Designing a minibinder for a ComEA family DNA-binding protein

The target is a ComEA family DNA-binding protein from Cyanobacteriota.

Target sequence: MSLDQPKSPFIKLRGQLNPLRQRLQSDPYCRLQSYQEVKLAAELGFCLDVNRATVDDWLRLPGLSIHQARSLVSLSHAGVAFHCLEDVAAALGMPPAALTPLLPVLDFRYYDPAEAAGLVPVRVNQATVDDLCQVPRIDPQTARAIIYDRNWRGPFQNAAEFQQRLHVPPDWMAHLIHYLRF

Starting binder sequence: SFDEFYEEHKEELDEVIKENGPSSLFKIYSILIDYFAKEKKLSPEEIFDAAEYGFEKFKKKYQ

Here is the predicted structure of the unmutated complex.
Amino acid sequence: MSLDQPKSPFIKLRGQLNPLRQRLQSDPYCRLQSYQEVKLAAELGFCLDVNRATVDDWLRLPGLSIHQARSLVSLSHAGVAFHCLEDVAAALGMPPAALTPLLPVLDFRYYDPAEAAGLVPVRVNQATVDDLCQVPRIDPQTARAIIYDRNWRGPFQNAAEFQQRLHVPPDWMAHLIHYLRF
Amino acid sequence: SFDEFYEEHKEELDEVIKENGPSSLFKIYSILIDYFAKEKKLSPEEIFDAAEYGFEKFKKKYQ
């Protein structure tokens, strides 16, 4: 867990924060015992990287069961990225309001979906239909169209040309850029 | 001619576009390319022209 303490301009009250700081520094498995302690831990700069957290990391937070922690870690290992509190809530089948007290210590750091899943980017200019179909959301019909364009209009020089020639909308391009190499 | 081909198959093309959702422009363009390439009576130039024409009509319809 990475700590970034200098960003809080409002004073950490010395007498209220010292006991918690010592517990957190001395015990890597220290469980925060209340939502008040969550707030204080956040003031101390402690955070949880939701996309790399272990089961033990999640269990440091109050209100989460081992089954919930295992579910979140399993989804992360399967390549699911959590971008906001609502994503975590959806993964647990809960309303986001139930998780709001934990928000101060949750860090939604972005990671490349392909890198997180361990996938090798597909080289579009040398790809077969089967290669392209390994990219999530690309089906054989789409793959054939990409290859047809490539064969007739020549190799794609970069992502912008790919987007322009194939009329790729911004939402699709944001997805594909993680999986394709030119 | 592409206009003649498009008018003859307009209803079928509209149904294909409808089934794959108007918000997926990349998917729609891909379907048009693949569809026209399967018709076998068109040169590559004609296939791209037909797909562009159909794509622009779809885009105008859903603006």
């Amino acid at each position: 867990m990475s700590l970034d303490q200098p960003k809080s301009p409002f004073i950490k009250l010395r007498g209220q924060l010292n006991p918690l700081r010592q517990r957190l520094q001395s015990d890597p498995y220290c469980r925060l015992q209340s939502y008040q302690e969550v707030k204080l831990a956040a003031e101390l700069g402690f955070c949880l990287d939701v996309n790399r957290a272990t089961v033990d990391d999640w269990l440091r937070l109050p209100g989460l069961s081992i089954h919930q922690a295992r579910s979140l870690v399993s989804l992360s290992h399967a390549g699911v990225a959590f971008h906001c509190l609502e994503d975590v809530a959806a993964a647990l089948g809960m309303p986001p309001a139930a998780l709001t007290p934990l928000l101060p210590v949750l860090d939604f750091r972005y990671y490349d979906p392909a890198e997180a899943a361990g996938l090798v980017p597909v080289r579009v200019n040398q790809a077969t239909v089967d290669d392209l179909c390994q990219v999530p959301r690309i089906d054989p019909q789409t793959a054939r169209a990409i290859i047809y364009d490539r064969n007739w209009r020549g190799p794609f020089q970069n992502a912008a040309e790919f987007q322009q020639r194939l009329h790729v909308p911004p939402d699709w391009m944001a997805h594909l850029i993680h999986y394709l190499r030119f | 001619s592409f206009d003649e081909f498009y008018e003859e198959h307009k209803e079928e093309l509209d149904e294909v576009i409808k089934e794959n959702g108007p918000s997926s422009l990349f998917k729609i363009y891909s379907i048009l390319i693949d569809y026209f390439a399967k018709e076998k009576k068109l040169s590559p130039e004609e296939i791209f022209d037909a797909a562009e024409y159909g794509f622009e009509k779809f885009k105008k319809k859903y603006q």

All structures and binding effects described here are computed, not measured.

Problem: Each trial edits the template, the best binder so far, initially the starting design. Is S30P/I31L, in helix 2, a predicted gain or loss for binding?

Solution: Seemingly neither, so the template stays. P30 keeps serine's contact with target T142 and adds A145, while L31 leaves target Q141 for P9 and F10. Binder V16 and K27 gain contacts, but F26 loses target L166. The exchanges may simply offset one another.

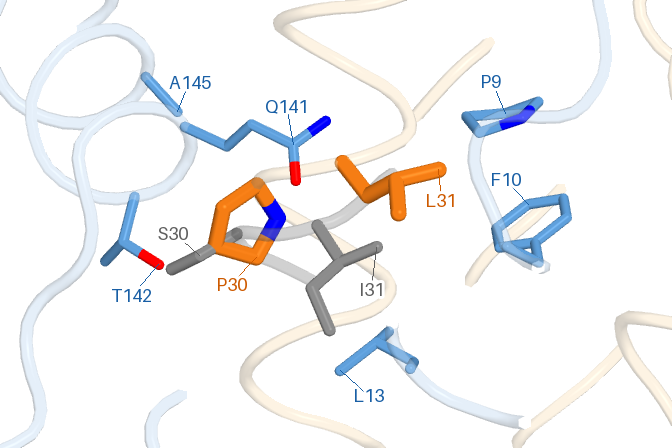
S30P/I31L near target P9, F10, Q141, T142 and A145, with the old binder laid onto the new pose; old side chains are gray, new ones orange and target residues blue. Throughout, dashed lines are the polar contacts of just the one model drawn; the text counts only contacts that most of the models share.

Problem: Is K27Q/I33D, in helix 2, expected to be neutral for binding?

Solution: No, it is predicted to be very detrimental, and no reliable pose emerges. In the template, K27 forms a salt bridge with target D139 and a hydrogen bond to Q141, and I33 lies against target A145 and Y148. Glutamine lacks the charge for that bridge, and aspartate puts a charge on a nonpolar patch. Either could contribute.

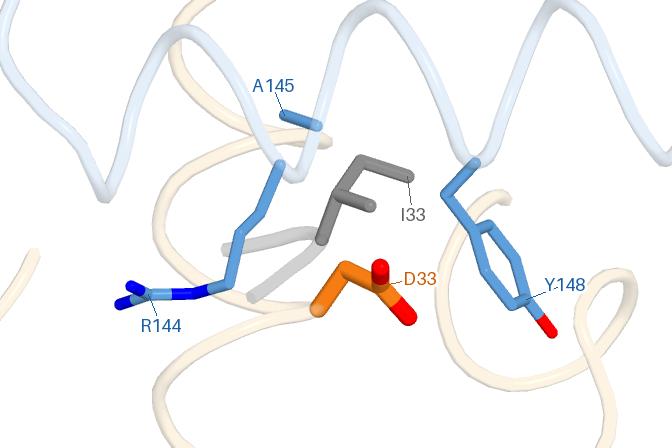
I33D near target R144, A145 and Y148, with the variant laid onto the template's pose.

Problem: Does Y29W/P44F, in helices 2 and 3, reduce the binder's predicted hold on the target?

Solution: Yes, the modelled hold is reduced, and the pose becomes uncertain. Binder Y29 hydrogen-bonds to target R153 and touches L166 and H167, while P44 rests on target W152. Both replacements are bulkier and may crowd these sites, and tryptophan also lacks tyrosine's hydroxyl.

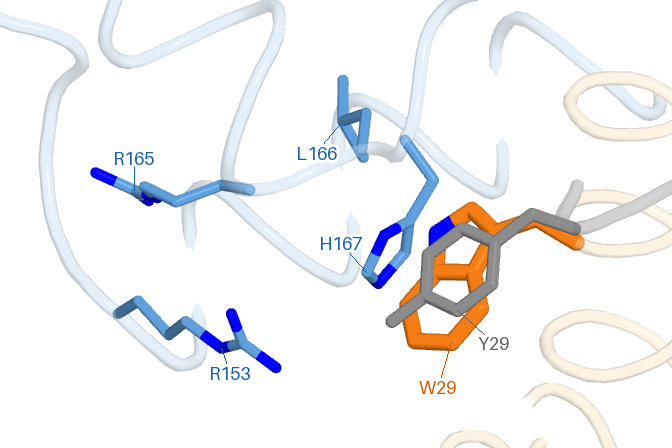
Y29W near target R153, L166 and H167.

Problem: Tell me if S23E/S30A, in helix 2, compromises predicted binding.

Solution: It doesn't; predicted binding strengthens, and this becomes the template. A30 touches target T142 as serine did, and alanine generally favors a helix. S23 had no lasting target contact, and E23 sits near the like charge of target D171, so the contacts do not explain the gain.

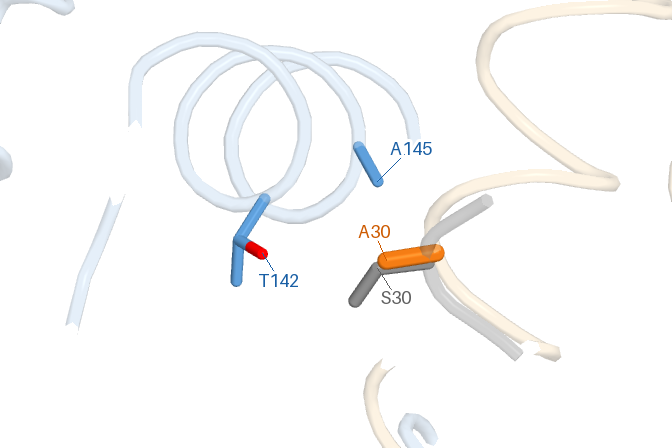
S30A near target T142 and A145.

Problem: What does H9K/N20G/F26M/Y53E, spanning all three helices and a loop, do to predicted affinity?

Solution: It raises predicted affinity greatly, and all four edits carry forward. Only position 26 has steady target contacts. M26 keeps phenylalanine's contacts with target T142, L166, V168 and W172, gives up P169 and reaches I146 and F162. Flexible methionine may fit this hydrophobic pocket better than a rigid ring, though its effect is not isolated.

Nearby, binder P22 now meets target D171 and W172, and L25 covers target P169. Binder K27 loses its bridge to target D139, and A37 loses target Y148. In this template, E23 forms a salt bridge with target R137 and lies against W172.

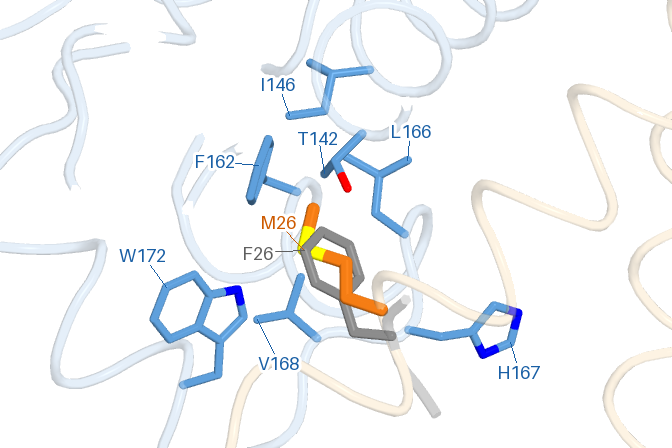
F26M among target T142, I146, F162, L166, V168 and W172.

Problem: Would you call D14E/E52N, in helices 1 and 3, a predicted gain or loss?

Solution: Seemingly a large loss, with no dependable pose. Binder D14 has no regular target contact, while E52 touches and hydrogen-bonds to target H167. Asparagine is shorter and uncharged but can still form hydrogen bonds, so the contacts leave the size of the loss unexplained.

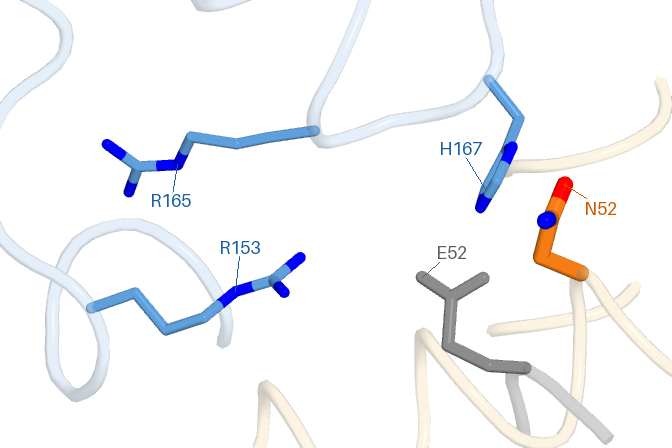
E52N near target R153, R165 and H167, with the variant laid onto the template's pose.

Problem: Is E23A/K27R/I47V/E52I, across helices 2 and 3, neutral for predicted binding?

Solution: No, it is expected to do considerable harm, and the binder cannot be placed with confidence. Alanine cannot keep E23's bridge to target R137, nor isoleucine E52's hydrogen bond to target H167. These are plausible causes. The other edits look milder: K27, which only grazes the target, stays positive, and I47, against target Y148, stays nonpolar.

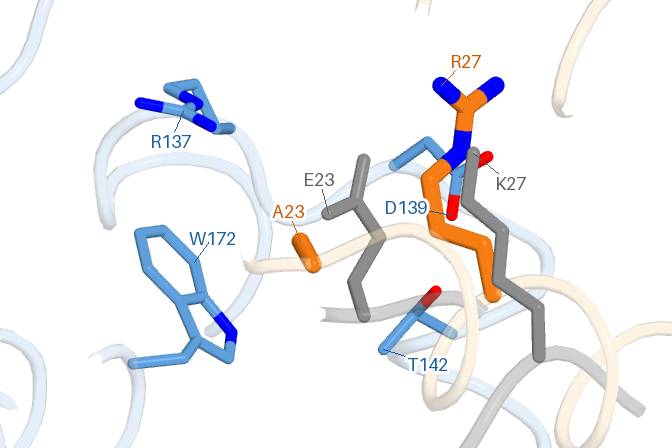
E23A/K27R near target R137, D139, T142 and W172.

Problem: Does E23Q/K27R/P44F/E52K, in the same helices, loosen the modelled hold?

Solution: Yes, the predicted hold is much reduced, and the pose is unresolved. Q23 removes the charge paired with target R137, K52 reverses the charge beside target H167, and F44 adds bulk at target W152. With K27R also present, no single edit can be blamed.

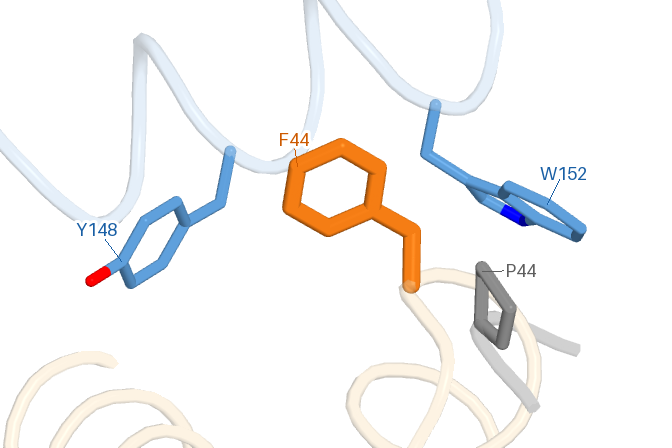
P44F near target Y148 and W152.

Problem: Does I47V/E52N, in helix 3, compromise predicted binding?

Solution: It doesn't; predicted binding improves, giving a new template. The smaller V47 still touches target Y148, and N52 keeps the hydrogen bond to target H167 without glutamate's packing. Binder A30 gains target Q141 and A37 regains target Y148, perhaps because the helices settle closer. Position 52 evidently needs no negative charge, and the earlier D14E/E52N loss probably reflects D14E or that particular pairing.

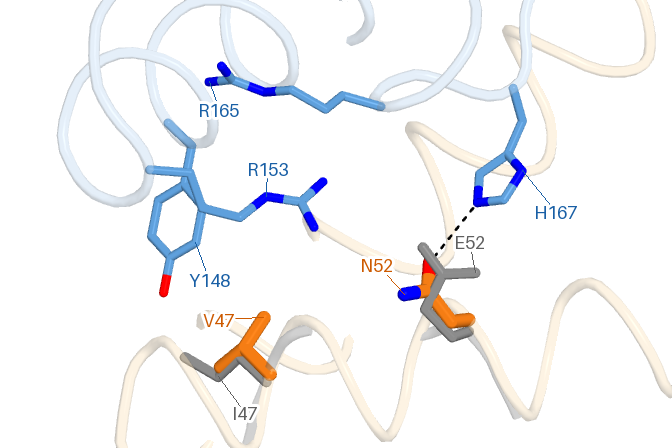
I47V/E52N near target Y148, R153 and H167.

Problem: Tell me what I31L/F48I, in helices 2 and 3, does to computed affinity.

Solution: It lowers computed affinity. L31 rests against target Q141, which isoleucine only brushed. However, F48 spanned target Y148, D149, W152 and R153, and I48 retains only Y148 and R153. Losing the broad aromatic face is the likelier cause, since I31L was also part of a neutral trial.

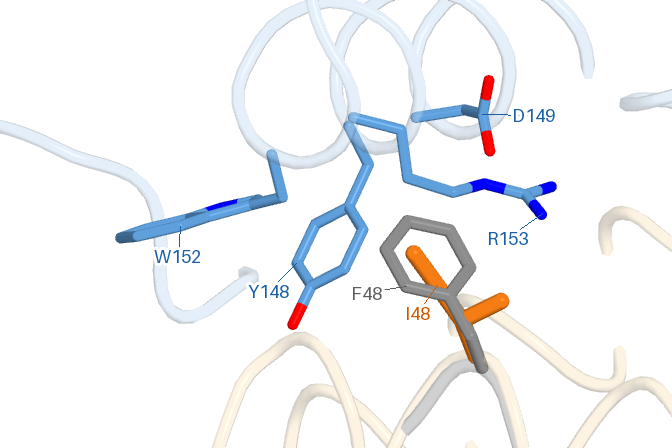
F48I near target Y148, D149, W152 and R153, with the old binder laid onto the new pose.

Problem: In your view, is E12A/A37V/F48D/F55H, touching all three helices, a predicted gain or loss?

Solution: Seemingly a heavy loss, leaving no trustworthy pose. D48 replaces a ring with a negative charge near target D149, a plausible mismatch. The other edits may contribute: V37 adds bulk at target Y148, H55 is more polar against target H167, and A12 removes a faint contact with target Q141.

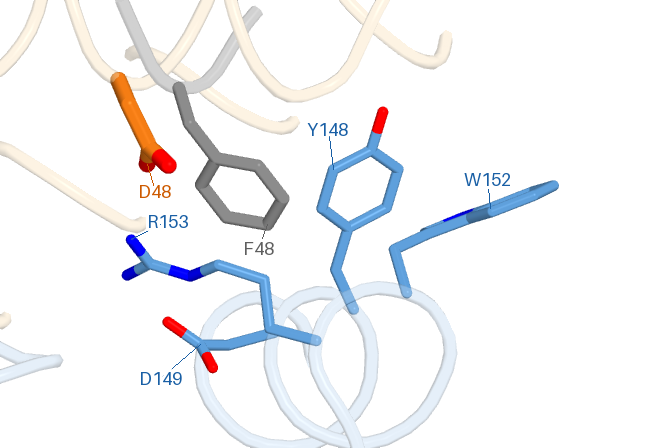
F48D near target Y148, D149, W152 and R153, with the variant laid onto the template's pose.

Problem: Is V47T/N52T, in helix 3, a neutral change for predicted binding?

Solution: No, it is predicted to be beneficial, and it becomes the template. T47, similar in shape to valine, stays against target Y148. T52 keeps the hydrogen bond to target H167 and restores packing there. Threonine's hydroxyl and methyl groups may serve both roles, though either edit could supply the gain.

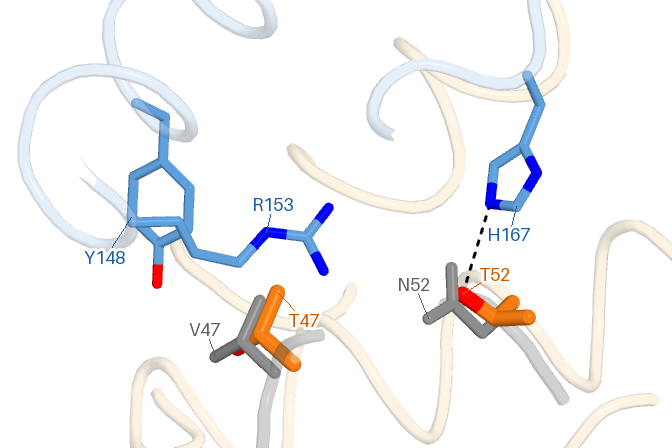
V47T/N52T near target Y148, R153 and H167.

Problem: Does K27R/T52I, in helices 2 and 3, weaken the expected hold?

Solution: Yes, the predicted hold is weaker. R27, like lysine, only skims target R137, D139 and T142. I52 still touches target H167 but cannot hydrogen-bond through its side chain. That missing bond is the likelier cause, although arginine is never tested alone.

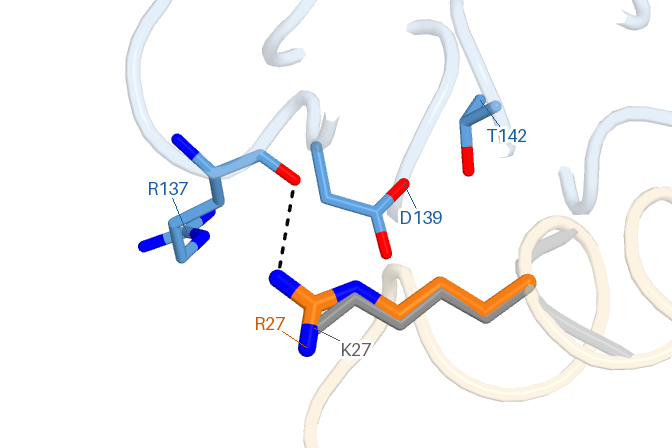
K27R near target R137, D139 and T142.

Problem: Tell me if I33A/F55L, in helices 2 and 3, compromises modelled binding.

Solution: Yes, modelled binding is badly compromised, and the pose is in doubt. Alanine offers less surface than I33 to target A145 and Y148, and leucine lacks the ring that F55 sets against target H167. Both remain nonpolar, suggesting that size or shape matters at one or both sites.

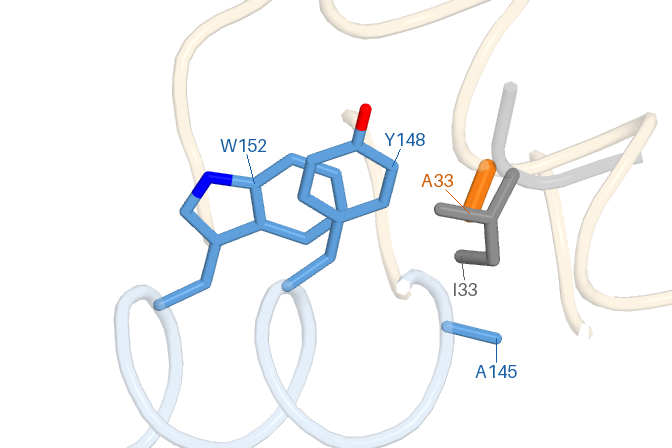
I33A near target A145, Y148 and W152.

Problem: What does M26R/T47Y, in helices 2 and 3, do to predicted affinity?

Solution: It lowers predicted affinity sharply, with no convincing pose. Arginine would bring a charge into the hydrophobic target pocket that M26 fills. Tyrosine may also be too large beside target Y148, where isoleucine, valine and threonine all fit.

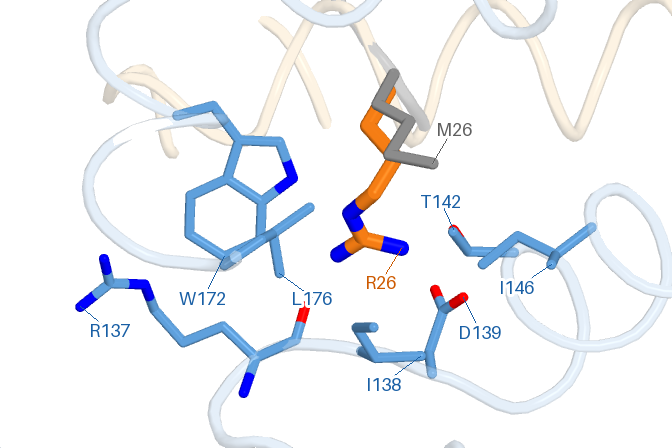
M26R near target R137, T142, I146 and W172, with the variant laid onto the template's pose.

Problem: Is E23K/M26L, in helix 2, a predicted gain or loss?

Solution: Seemingly a major loss, again without a reliable pose. K23 would face target R137 with a like charge in place of a salt bridge. Branched leucine may also miss methionine's reach to target I146 and F162, but the two effects cannot be separated.

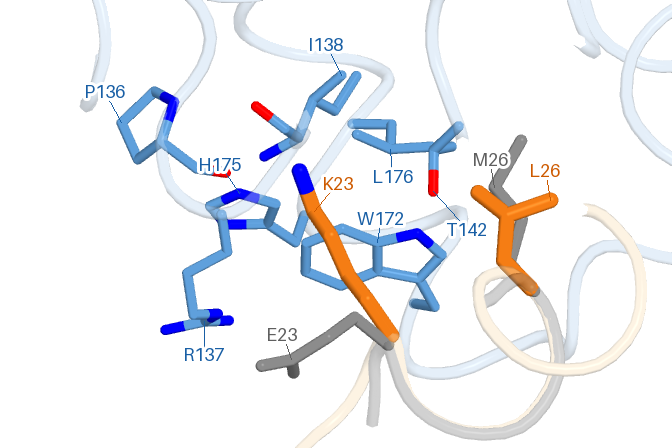
E23K/M26L near target R137, T142 and W172, with the variant laid onto the template's pose.

The best design is the template from the V47T/N52T trial, carrying H9K/N20G/S23E/F26M/S30A/I47T/E52T/Y53E relative to the start. It is predicted to bind far better than the starting design, with a confidently modelled interface.

Final binder sequence: SFDEFYEEKKEELDEVIKEGGPESLMKIYAILIDYFAKEKKLSPEETFDAATEGFEKFKKKYQ

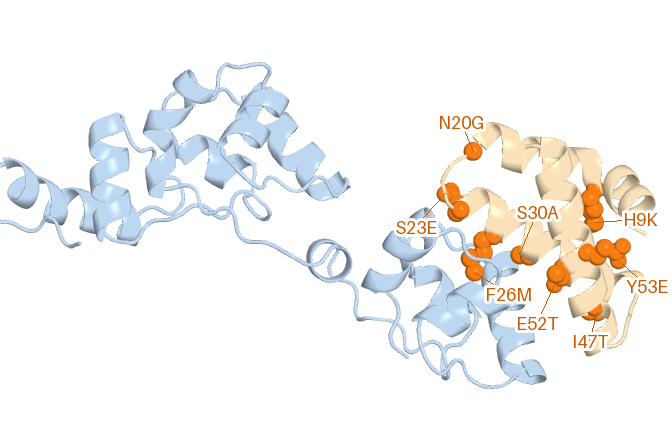
The whole final complex, with the target pale blue, the binder pale orange and side chains that differ from the start as orange spheres.

The predictions favor an interface carried by binder helices 2 and 3, although the paired and grouped edits make each preference an inference. In helix 2, they favor methionine at 26 for the target pocket around I146, F162, L166, V168 and W172, and glutamate at 23 opposite target R137. Binder Y29 covers target L166 and H167, small A30 fits by target T142, D34 hydrogen-bonds to target Q141, and nonpolar I33 covers target A145 and Y148.

In helix 3, they favor compact P44 at target W152, a small branched side chain at 47 against target Y148, and aromatic rings at 48 and 55. Position 52 does best with a hydrogen-bonding partner for target H167, particularly threonine. The predictions argue against charges at 26, 33 or 48, losing the negative charge at 23, extra bulk at 29, 44 or 47, smaller side chains at 33, 48 or 55, and a purely nonpolar residue at 52.